Biochemist: The target is a bacterial HEPN domain-containing protein: MNERDATVRRWLAKAENDLLNIRNNLHAPRVPWDTVCFHAQQAAEKYLKAFLVAQDVPPPRSHDCIALLALCTGHAPKLAALEAACRRLTYFGTASRYPDDLYEPDEEDGRNAFGASLEVQQAILASLKFI

The starting nanobody, numbered sequentially, is: EVQLVESGGGLVQAGESLRLSCAASGSIPFVFGTGWYRQPPGKQREGVAAIFSSGLRWYAESVKGRFAISKANAKNTVYLQMNSLRPEDTAVYYCKVQDLLGDYWGQGTQVTVSS

The two are predicted to dock like this:
Amino acid sequence: MNERDATVRRWLAKAENDLLNIRNNLHAPRVPWDTVCFHAQQAAEKYLKAFLVAQDVPPPRSHDCIALLALCTGHAPKLAALEAACRRLTYFGTASRYPDDLYEPDEEDGRNAFGASLEVQQAILASLKFI
Amino acid sequence: EVQLVESGGGLVQAGESLRLSCAASGSIPFVFGTGWYRQPPGKQREGVAAIFSSGLRWYAESVKGRFAISKANAKNTVYLQMNSLRPEDTAVYYCKVQDLLGDYWGQGTQVTVSS
């Protein structure tokens, strides 16, 4: 296995840990929905970056899933189907940057963010032939 | 070196069930995903089911609702429960483990479903 493939697998493993964190939190008596949203965005970001590494594209230091997706669709146009999921996830990353933001994610937000991250996961794993 | 051994295959009639097992001969330090693939007679190998370190399970549409993948971490073993078997499920079934350093494949176990 070459260095690039090992790097791709490291990104995927870190993304999987974000999803595992969410699943563990979903079993808690009090679910921290803001944290669920955060890890959903983080997972999707890492899946998209793993895809870019697989294409020999150095991943940018961006948290913007829409921008990362645009780079990915240049190599795999079918990934454009993820646009709505990435738009939702980018909102959560942007909202967390403003300390005076009174937005408080609820269960519906968290479950929608988790669902979006699973869409990204499945599409990326399929595109990279892990499924 | 880690080796994967499948078991539980055999000859059954349509509608019956089988449970396949995949056991690793040693410790695999980080398992990203474990899956089952099958190769029907005269066809290319195709994915059947997978379980990832996130706990997410994936199934091919042709087996969804009939097959269930599970993992017994204490035994380092992954199972495929195959219910409501059909003749088109006839194939050699392979276990694959995806690790940070590469993929490991089992030698395969034959599943034959007669009408």

Structural biologist: All structures and binding effects here are computed, not measured.

Biochemist: What do S54Q and W58I do in the binder's CDR2?

Structural biologist: They are predicted to diminish binding greatly. In the starting design, our reference, S54 hydrogen-bonds to target E16 and, through its backbone, to R23, while W58 rests against target I131. The variant has no reliable pose, so its contacts are unknown.

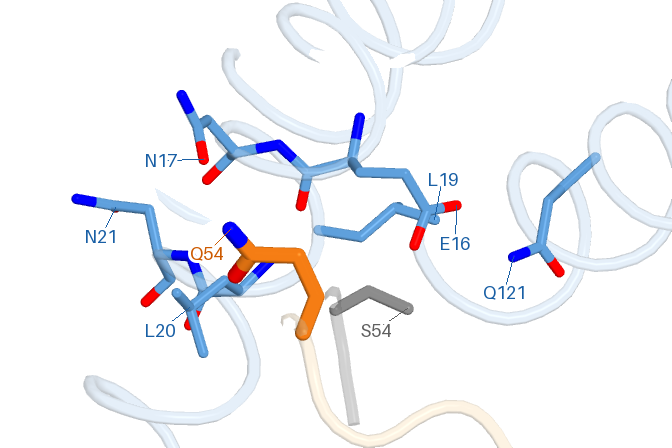
S54Q overlaid on the earlier pose near E16, L19 and L20, with the old side chain gray, the new one orange and target residues blue. The close-ups each come from a single predicted structure, whose polar contacts are dashed; only those that persist from model to model count as bonds in the text.

Biochemist: And S54Q alone?

Structural biologist: Predicted affinity again decreases sharply, so this change is damaging by itself in this background. Glutamine can hydrogen-bond but is longer than serine, and may not fit beside target E16 and L19 with the surrounding binder residues as they are. No dependable pose is available to check that.

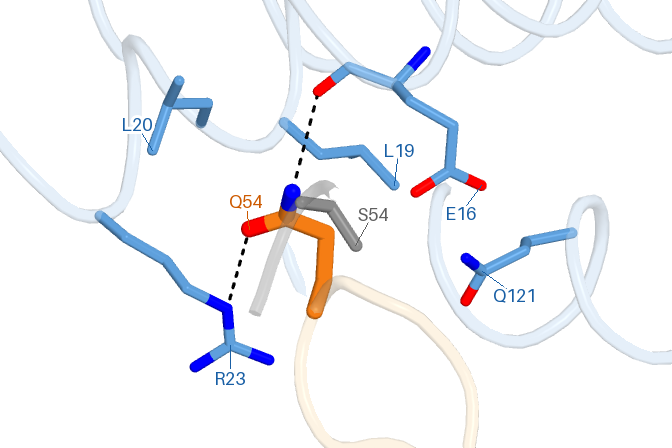
S54Q with target E16, L19, L20 and R23.

Biochemist: What about S54Q with Q98F in CDR3?

Structural biologist: That is computed to be very unfavorable, with an uncertain pose. Phenylalanine cannot make the side-chain hydrogen bond from Q98 to the backbone of target F130. But S54Q alone already has a large effect, so this says little about Q98F.

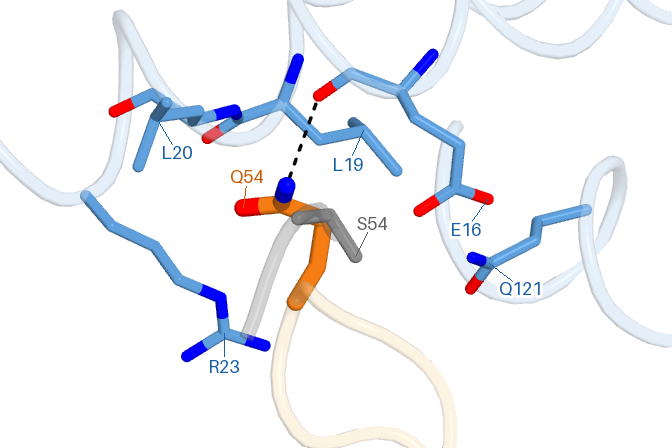
S54Q among target E16, L19, R23 and Q121.

Biochemist: How does W58Y with G102I fare?

Structural biologist: Predicted affinity falls steeply. Y58 keeps the contact with target I131 and adds Q122. In CDR3, I102 meets target M1, but the glycine's backbone hydrogen bond to R9 is gone. Binder L100 also leaves R9, and Q98 loses its bond to F130. I infer that the new contacts cannot offset a disturbed CDR3.

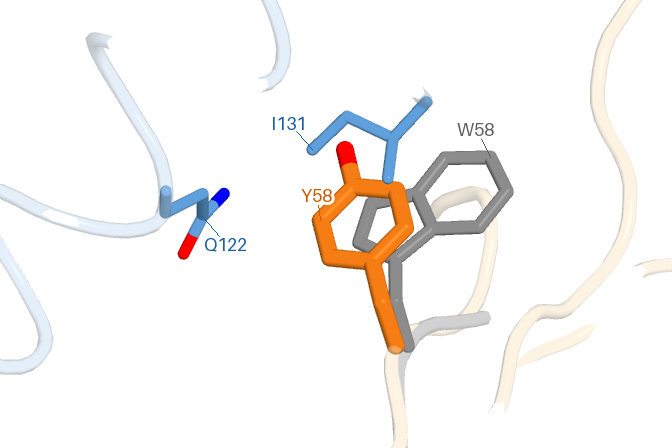
W58Y beside target Q122 and I131.

Biochemist: Suppose we take S54E and L100M.

Structural biologist: The pair is predicted to diminish binding severely, and no clear pose emerges. Glutamate would put a negative charge near target E16, which could repel it. Methionine also replaces the leucine lying against target R9, so the cause is unresolved.

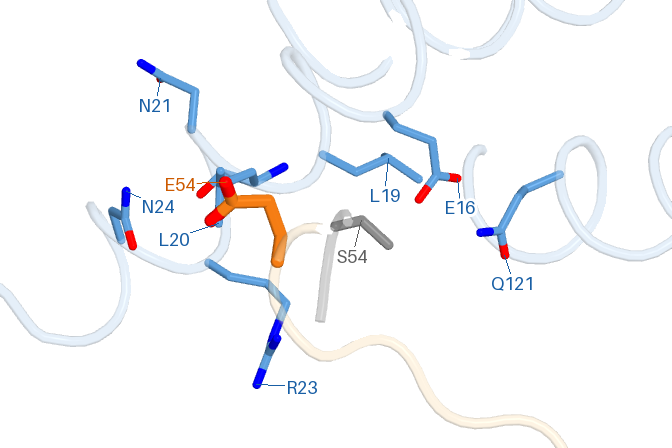
S54E overlaid on the earlier pose near target E16, L19 and R23.

Biochemist: What happens with S53A, S54G, G55N and G102K?

Structural biologist: They are computed to be highly unfavorable. Binder S53 and G55 only graze the target, but glycine at 54 removes a hydroxyl bonded to target E16, and lysine at 102 brings positive charge near target R9. Either could matter, though the pose is too uncertain to tell.

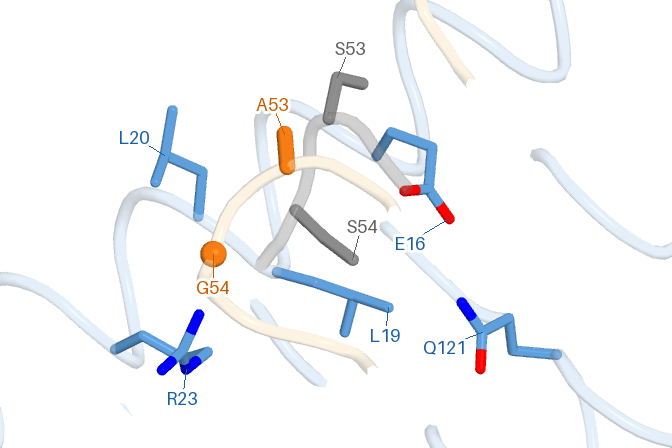
S54G and S53A overlaid on the earlier pose near target E16, L20 and R23.

Biochemist: And F30T in CDR1 with G55L in CDR2?

Structural biologist: There is a large decrease in predicted affinity, with no trustworthy pose. F30 has no lasting contact and G55 only brushes target R23, so contacts don't explain it. Glycine may allow a loop shape that leucine resists.

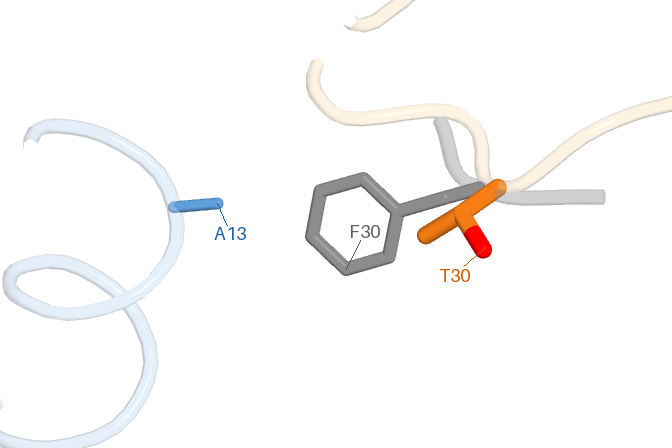
F30T overlaid on the earlier pose, with target A13.

Biochemist: What do F32Y and D99T give?

Structural biologist: They are predicted to diminish binding strongly, leaving the pose unresolved. Binder F32 sits against target L12, E16, L125 and F130, a mostly nonpolar patch where an added hydroxyl may be costly. D99 bonds to target R9 through its backbone, which threonine could in principle also do.

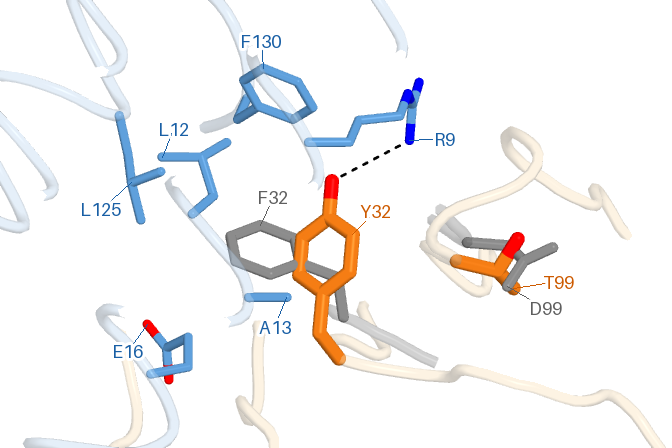
F32Y and D99T with target R9, L12, E16, L125 and F130.

Biochemist: How about F32W and F52Y?

Structural biologist: This variant is computed to be very unfavorable and has no settled pose. Both original rings touch target L125, and F52 also reaches I131. Making one larger and the other more polar may spoil their fit on that hydrophobic surface.

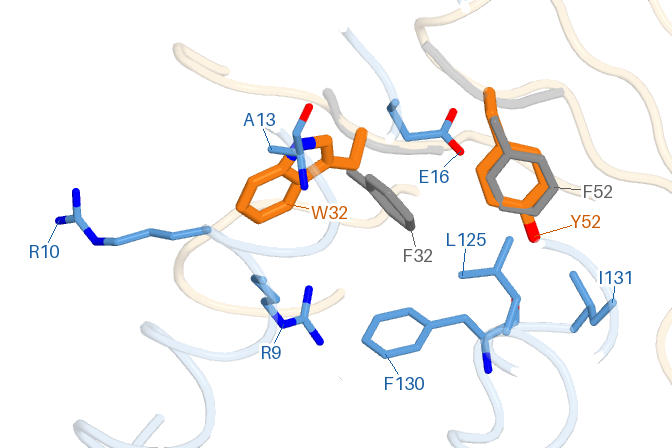
F32W and F52Y overlaid on the earlier pose near target L125, F130 and I131.

Biochemist: What about F30S, S54M, W58I and Q98F together?

Structural biologist: Predicted affinity increases, and this becomes the reference. M54 trades serine's hydrogen bonds for packing against target L19, R23 and L118. I58 covers L125 and A126 as well as I131. F98 stays against target F130, whose backbone now bonds to binder framework residue Y37. S30 makes no persistent contact. Broader hydrophobic packing may be the reason, but no single change can take the credit.

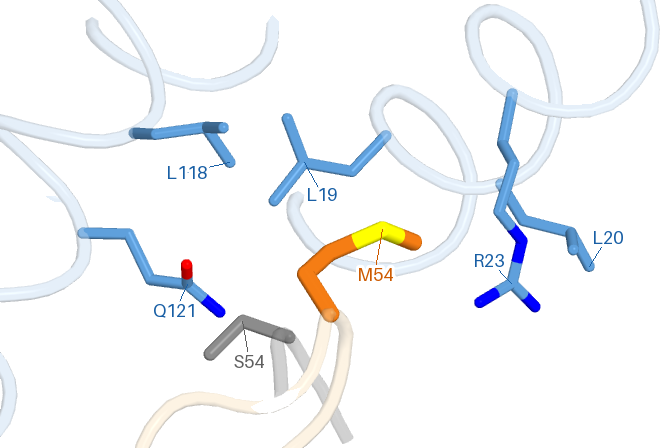
S54M near target L19, R23 and L118, with the old binder overlaid on the new pose.

Biochemist: From there, what do F52L, S53L, F98Y and L100I do?

Structural biologist: They are predicted to diminish binding greatly, with no credible pose. The reference has F52 and F98 against target F130, S53 hydrogen-bonded to Q121, and L100 along R9 and R10. Losing a ring at 52 or a hydroxyl at 53 could each contribute.

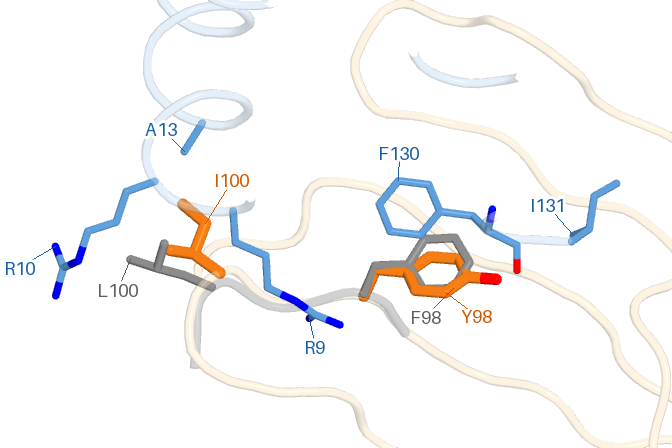
L100I and F98Y overlaid on the earlier pose near target R9, R10 and F130.

Biochemist: And L56A by itself, in CDR2?

Structural biologist: It is predicted to boost binding and is carried forward. Leucine touches target Q121, Q122 and L125, whereas alanine keeps only Q121. However, binder R57 gains a backbone hydrogen bond to Q122, M54 shifts from L118 toward E16, and Y37 reaches I131, although S53 lets go of Q121. The smaller side chain seems to let the loop settle better against the target helix.

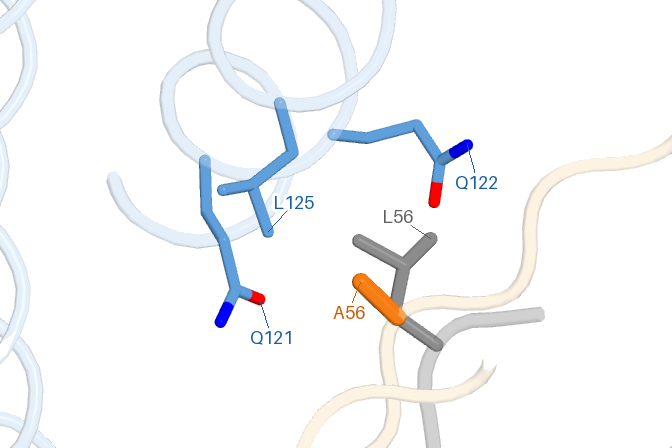
L56A beside target Q121, Q122 and L125.

Biochemist: What is the effect of F52Y, I58L, F98D and G102N?

Structural biologist: Predicted affinity decreases substantially, and the binder shifts. D98 forms a salt bridge with target R9 but abandons F130, which binder residues 32 and 52 also lose. L58 moves from L125 and I131 toward K129 and F130, N102 has no stable partner, and binder K96 approaches the similarly charged R9. The salt bridge apparently cannot pay for the rearranged packing.

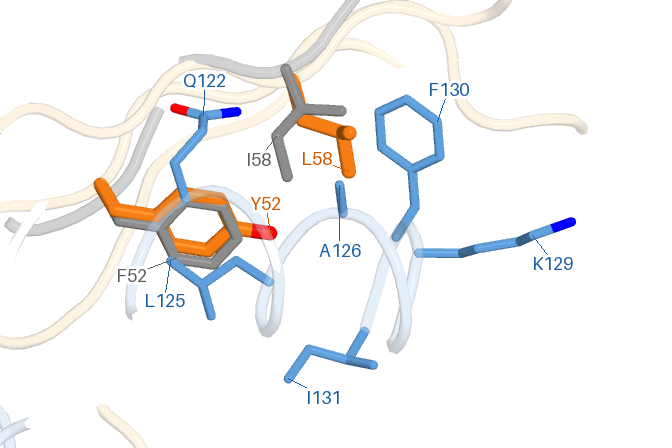
I58L and F52Y with target L125, A126, K129, F130 and I131.

Biochemist: How do F32E and Y59S fare?

Structural biologist: They are computed to be strongly unfavorable, and the pose is unreliable. Y59 only skims target I131, while F32 now lies against R9, L12 and F130. I suspect the cost of burying a carboxylate there, even with R9 nearby.

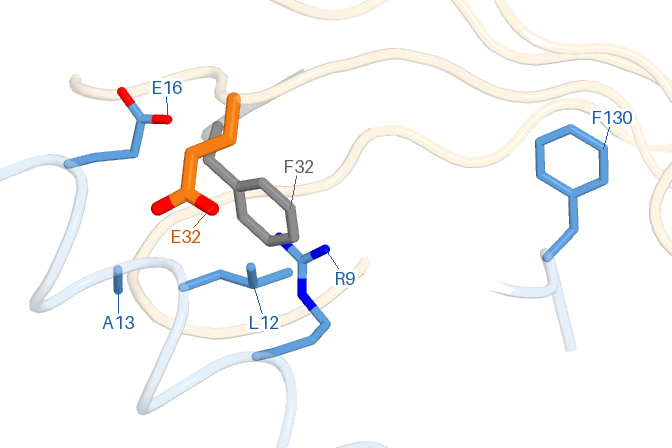
F32E near target R9, L12, E16 and F130.

Biochemist: And F32L with M54Q?

Structural biologist: The pair is predicted to boost binding, making it the new reference. L32 keeps target R9 and L12 but gives up F130. Q54 retains methionine's packing against E16, L19 and L20 and its backbone bond to R23, while adding a side-chain hydrogen bond to R23 and a backbone one to E16. Binder S53 also bonds to E16.

Glutamine at 54 is unfavorable in the starting design, so its effect evidently depends on context. The smaller residues now at 32 and 56 might accommodate it, but that isn't isolated.

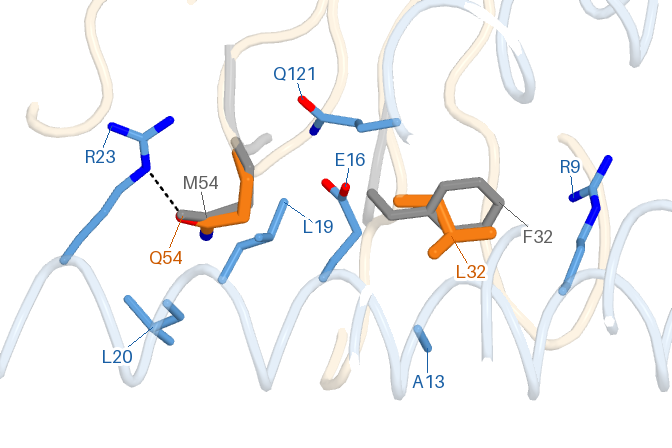
M54Q and F32L with target R9, E16, L19, L20 and R23.

Biochemist: What about S30G, R57T, I58V and L101R?

Structural biologist: Predicted affinity is essentially unchanged, so the reference stays. T57 keeps the bond to target Q122, which uses the binder's backbone, and V58 covers L125, A126 and I131 as isoleucine does. Position 30 remains free of steady contacts, and 101 still just grazes target M1.

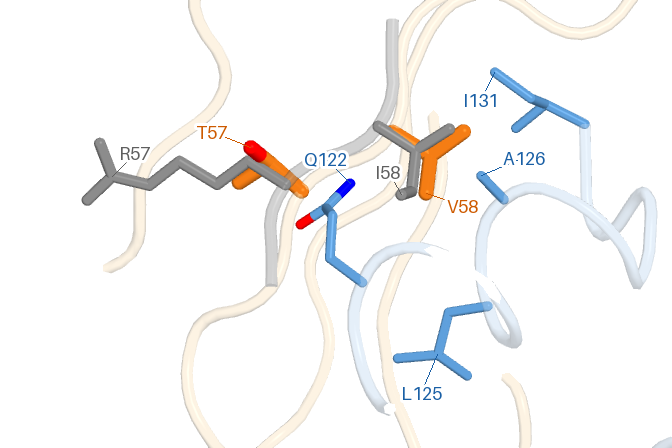
I58V and R57T with target Q122, L125, A126 and I131.

Biochemist: What do S30K, L32N, A56G and R57G do?

Structural biologist: They are computed to be very unfavorable, without a dependable pose. Asparagine puts a polar group where leucine meets target L12. Adjacent glycines could also loosen the stretch of CDR2 that holds target Q121 and Q122.

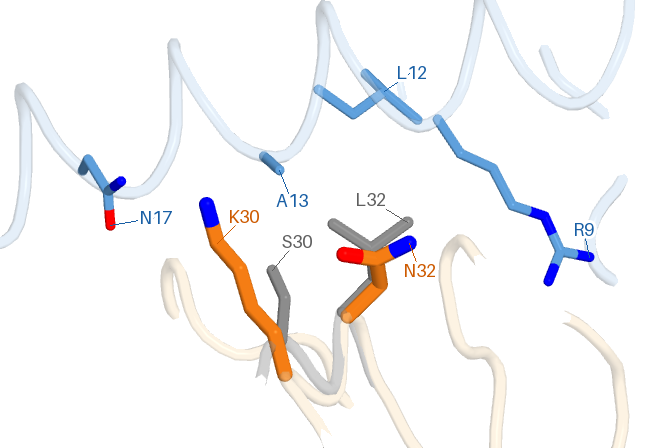
L32N and S30K overlaid on the earlier pose near target R9, L12 and A13.

Biochemist: And S53F, Q54Y, A56V and D103L?

Structural biologist: Predicted affinity drops sharply, and no pose is convincing. The changes remove the side chains bonded to target E16 and R23, add bulk beside Q121, and eliminate binder D103's salt bridge with R9. Their individual costs can't be separated.

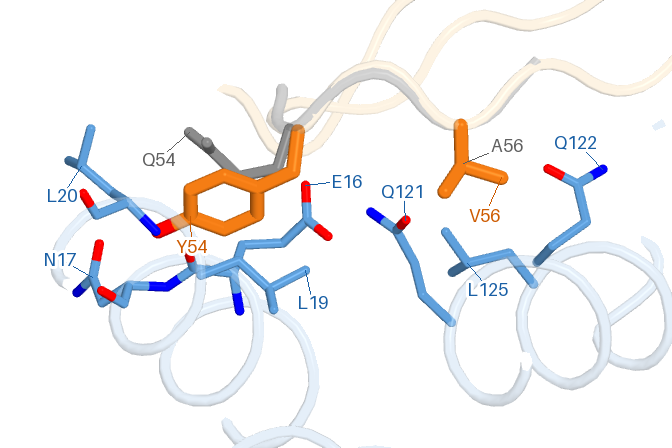
Q54Y and A56V overlaid on the earlier pose near target E16, L19, Q121 and Q122.

Biochemist: Which design is best overall?

Structural biologist: The one carrying F30S, F32L, S54Q, L56A, W58I and Q98F. Its predicted affinity is far above the start's, and its modelled interface is confident. Its sequence is: EVQLVESGGGLVQAGESLRLSCAASGSIPSVLGTGWYRQPPGKQREGVAAIFSQGARIYAESVKGRFAISKANAKNTVYLQMNSLRPEDTAVYYCKVFDLLGDYWGQGTQVTVSS

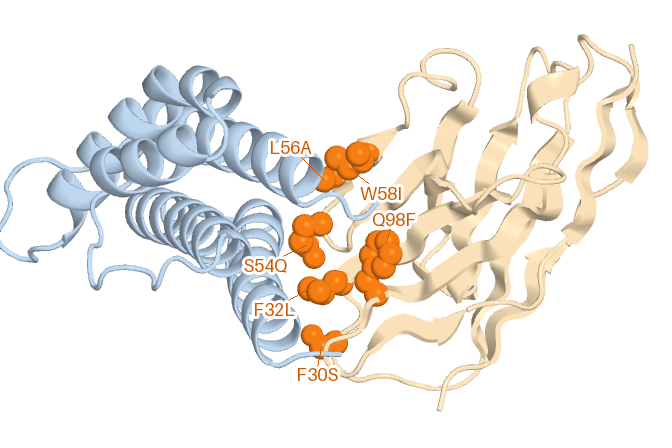
The final complex, with the target pale blue, the binder pale orange and side chains that differ from the start as orange spheres.

Biochemist: What does this target want from a binder?

Structural biologist: The predictions favor hydrophobic cover for target L125, A126, F130 and I131: phenylalanine at binder 52 and 98, and isoleucine or valine at 58, with Y37 bonding to the F130 backbone. They also favor a nonpolar residue such as leucine at 32, against target L12.

Around that packing, they favor neutral hydrogen-bonding residues, S53 and Q54, at target E16 and R23, though glutamine suits only some backgrounds. Alanine is preferred to leucine at 56, where the neighboring backbone bonds to target Q122. CDR3 holds target R9 through the backbones of D99 and G102, the L100 side chain and the D103 salt bridge. Binder positions 30, 57 and 101 appear more tolerant.

They argue against polar or larger residues at 32, tyrosine at 52, negative charge at 54 or 98, bulky residues at 53, and replacing G55 or G102. Those warnings come from combined changes, so each is tentative.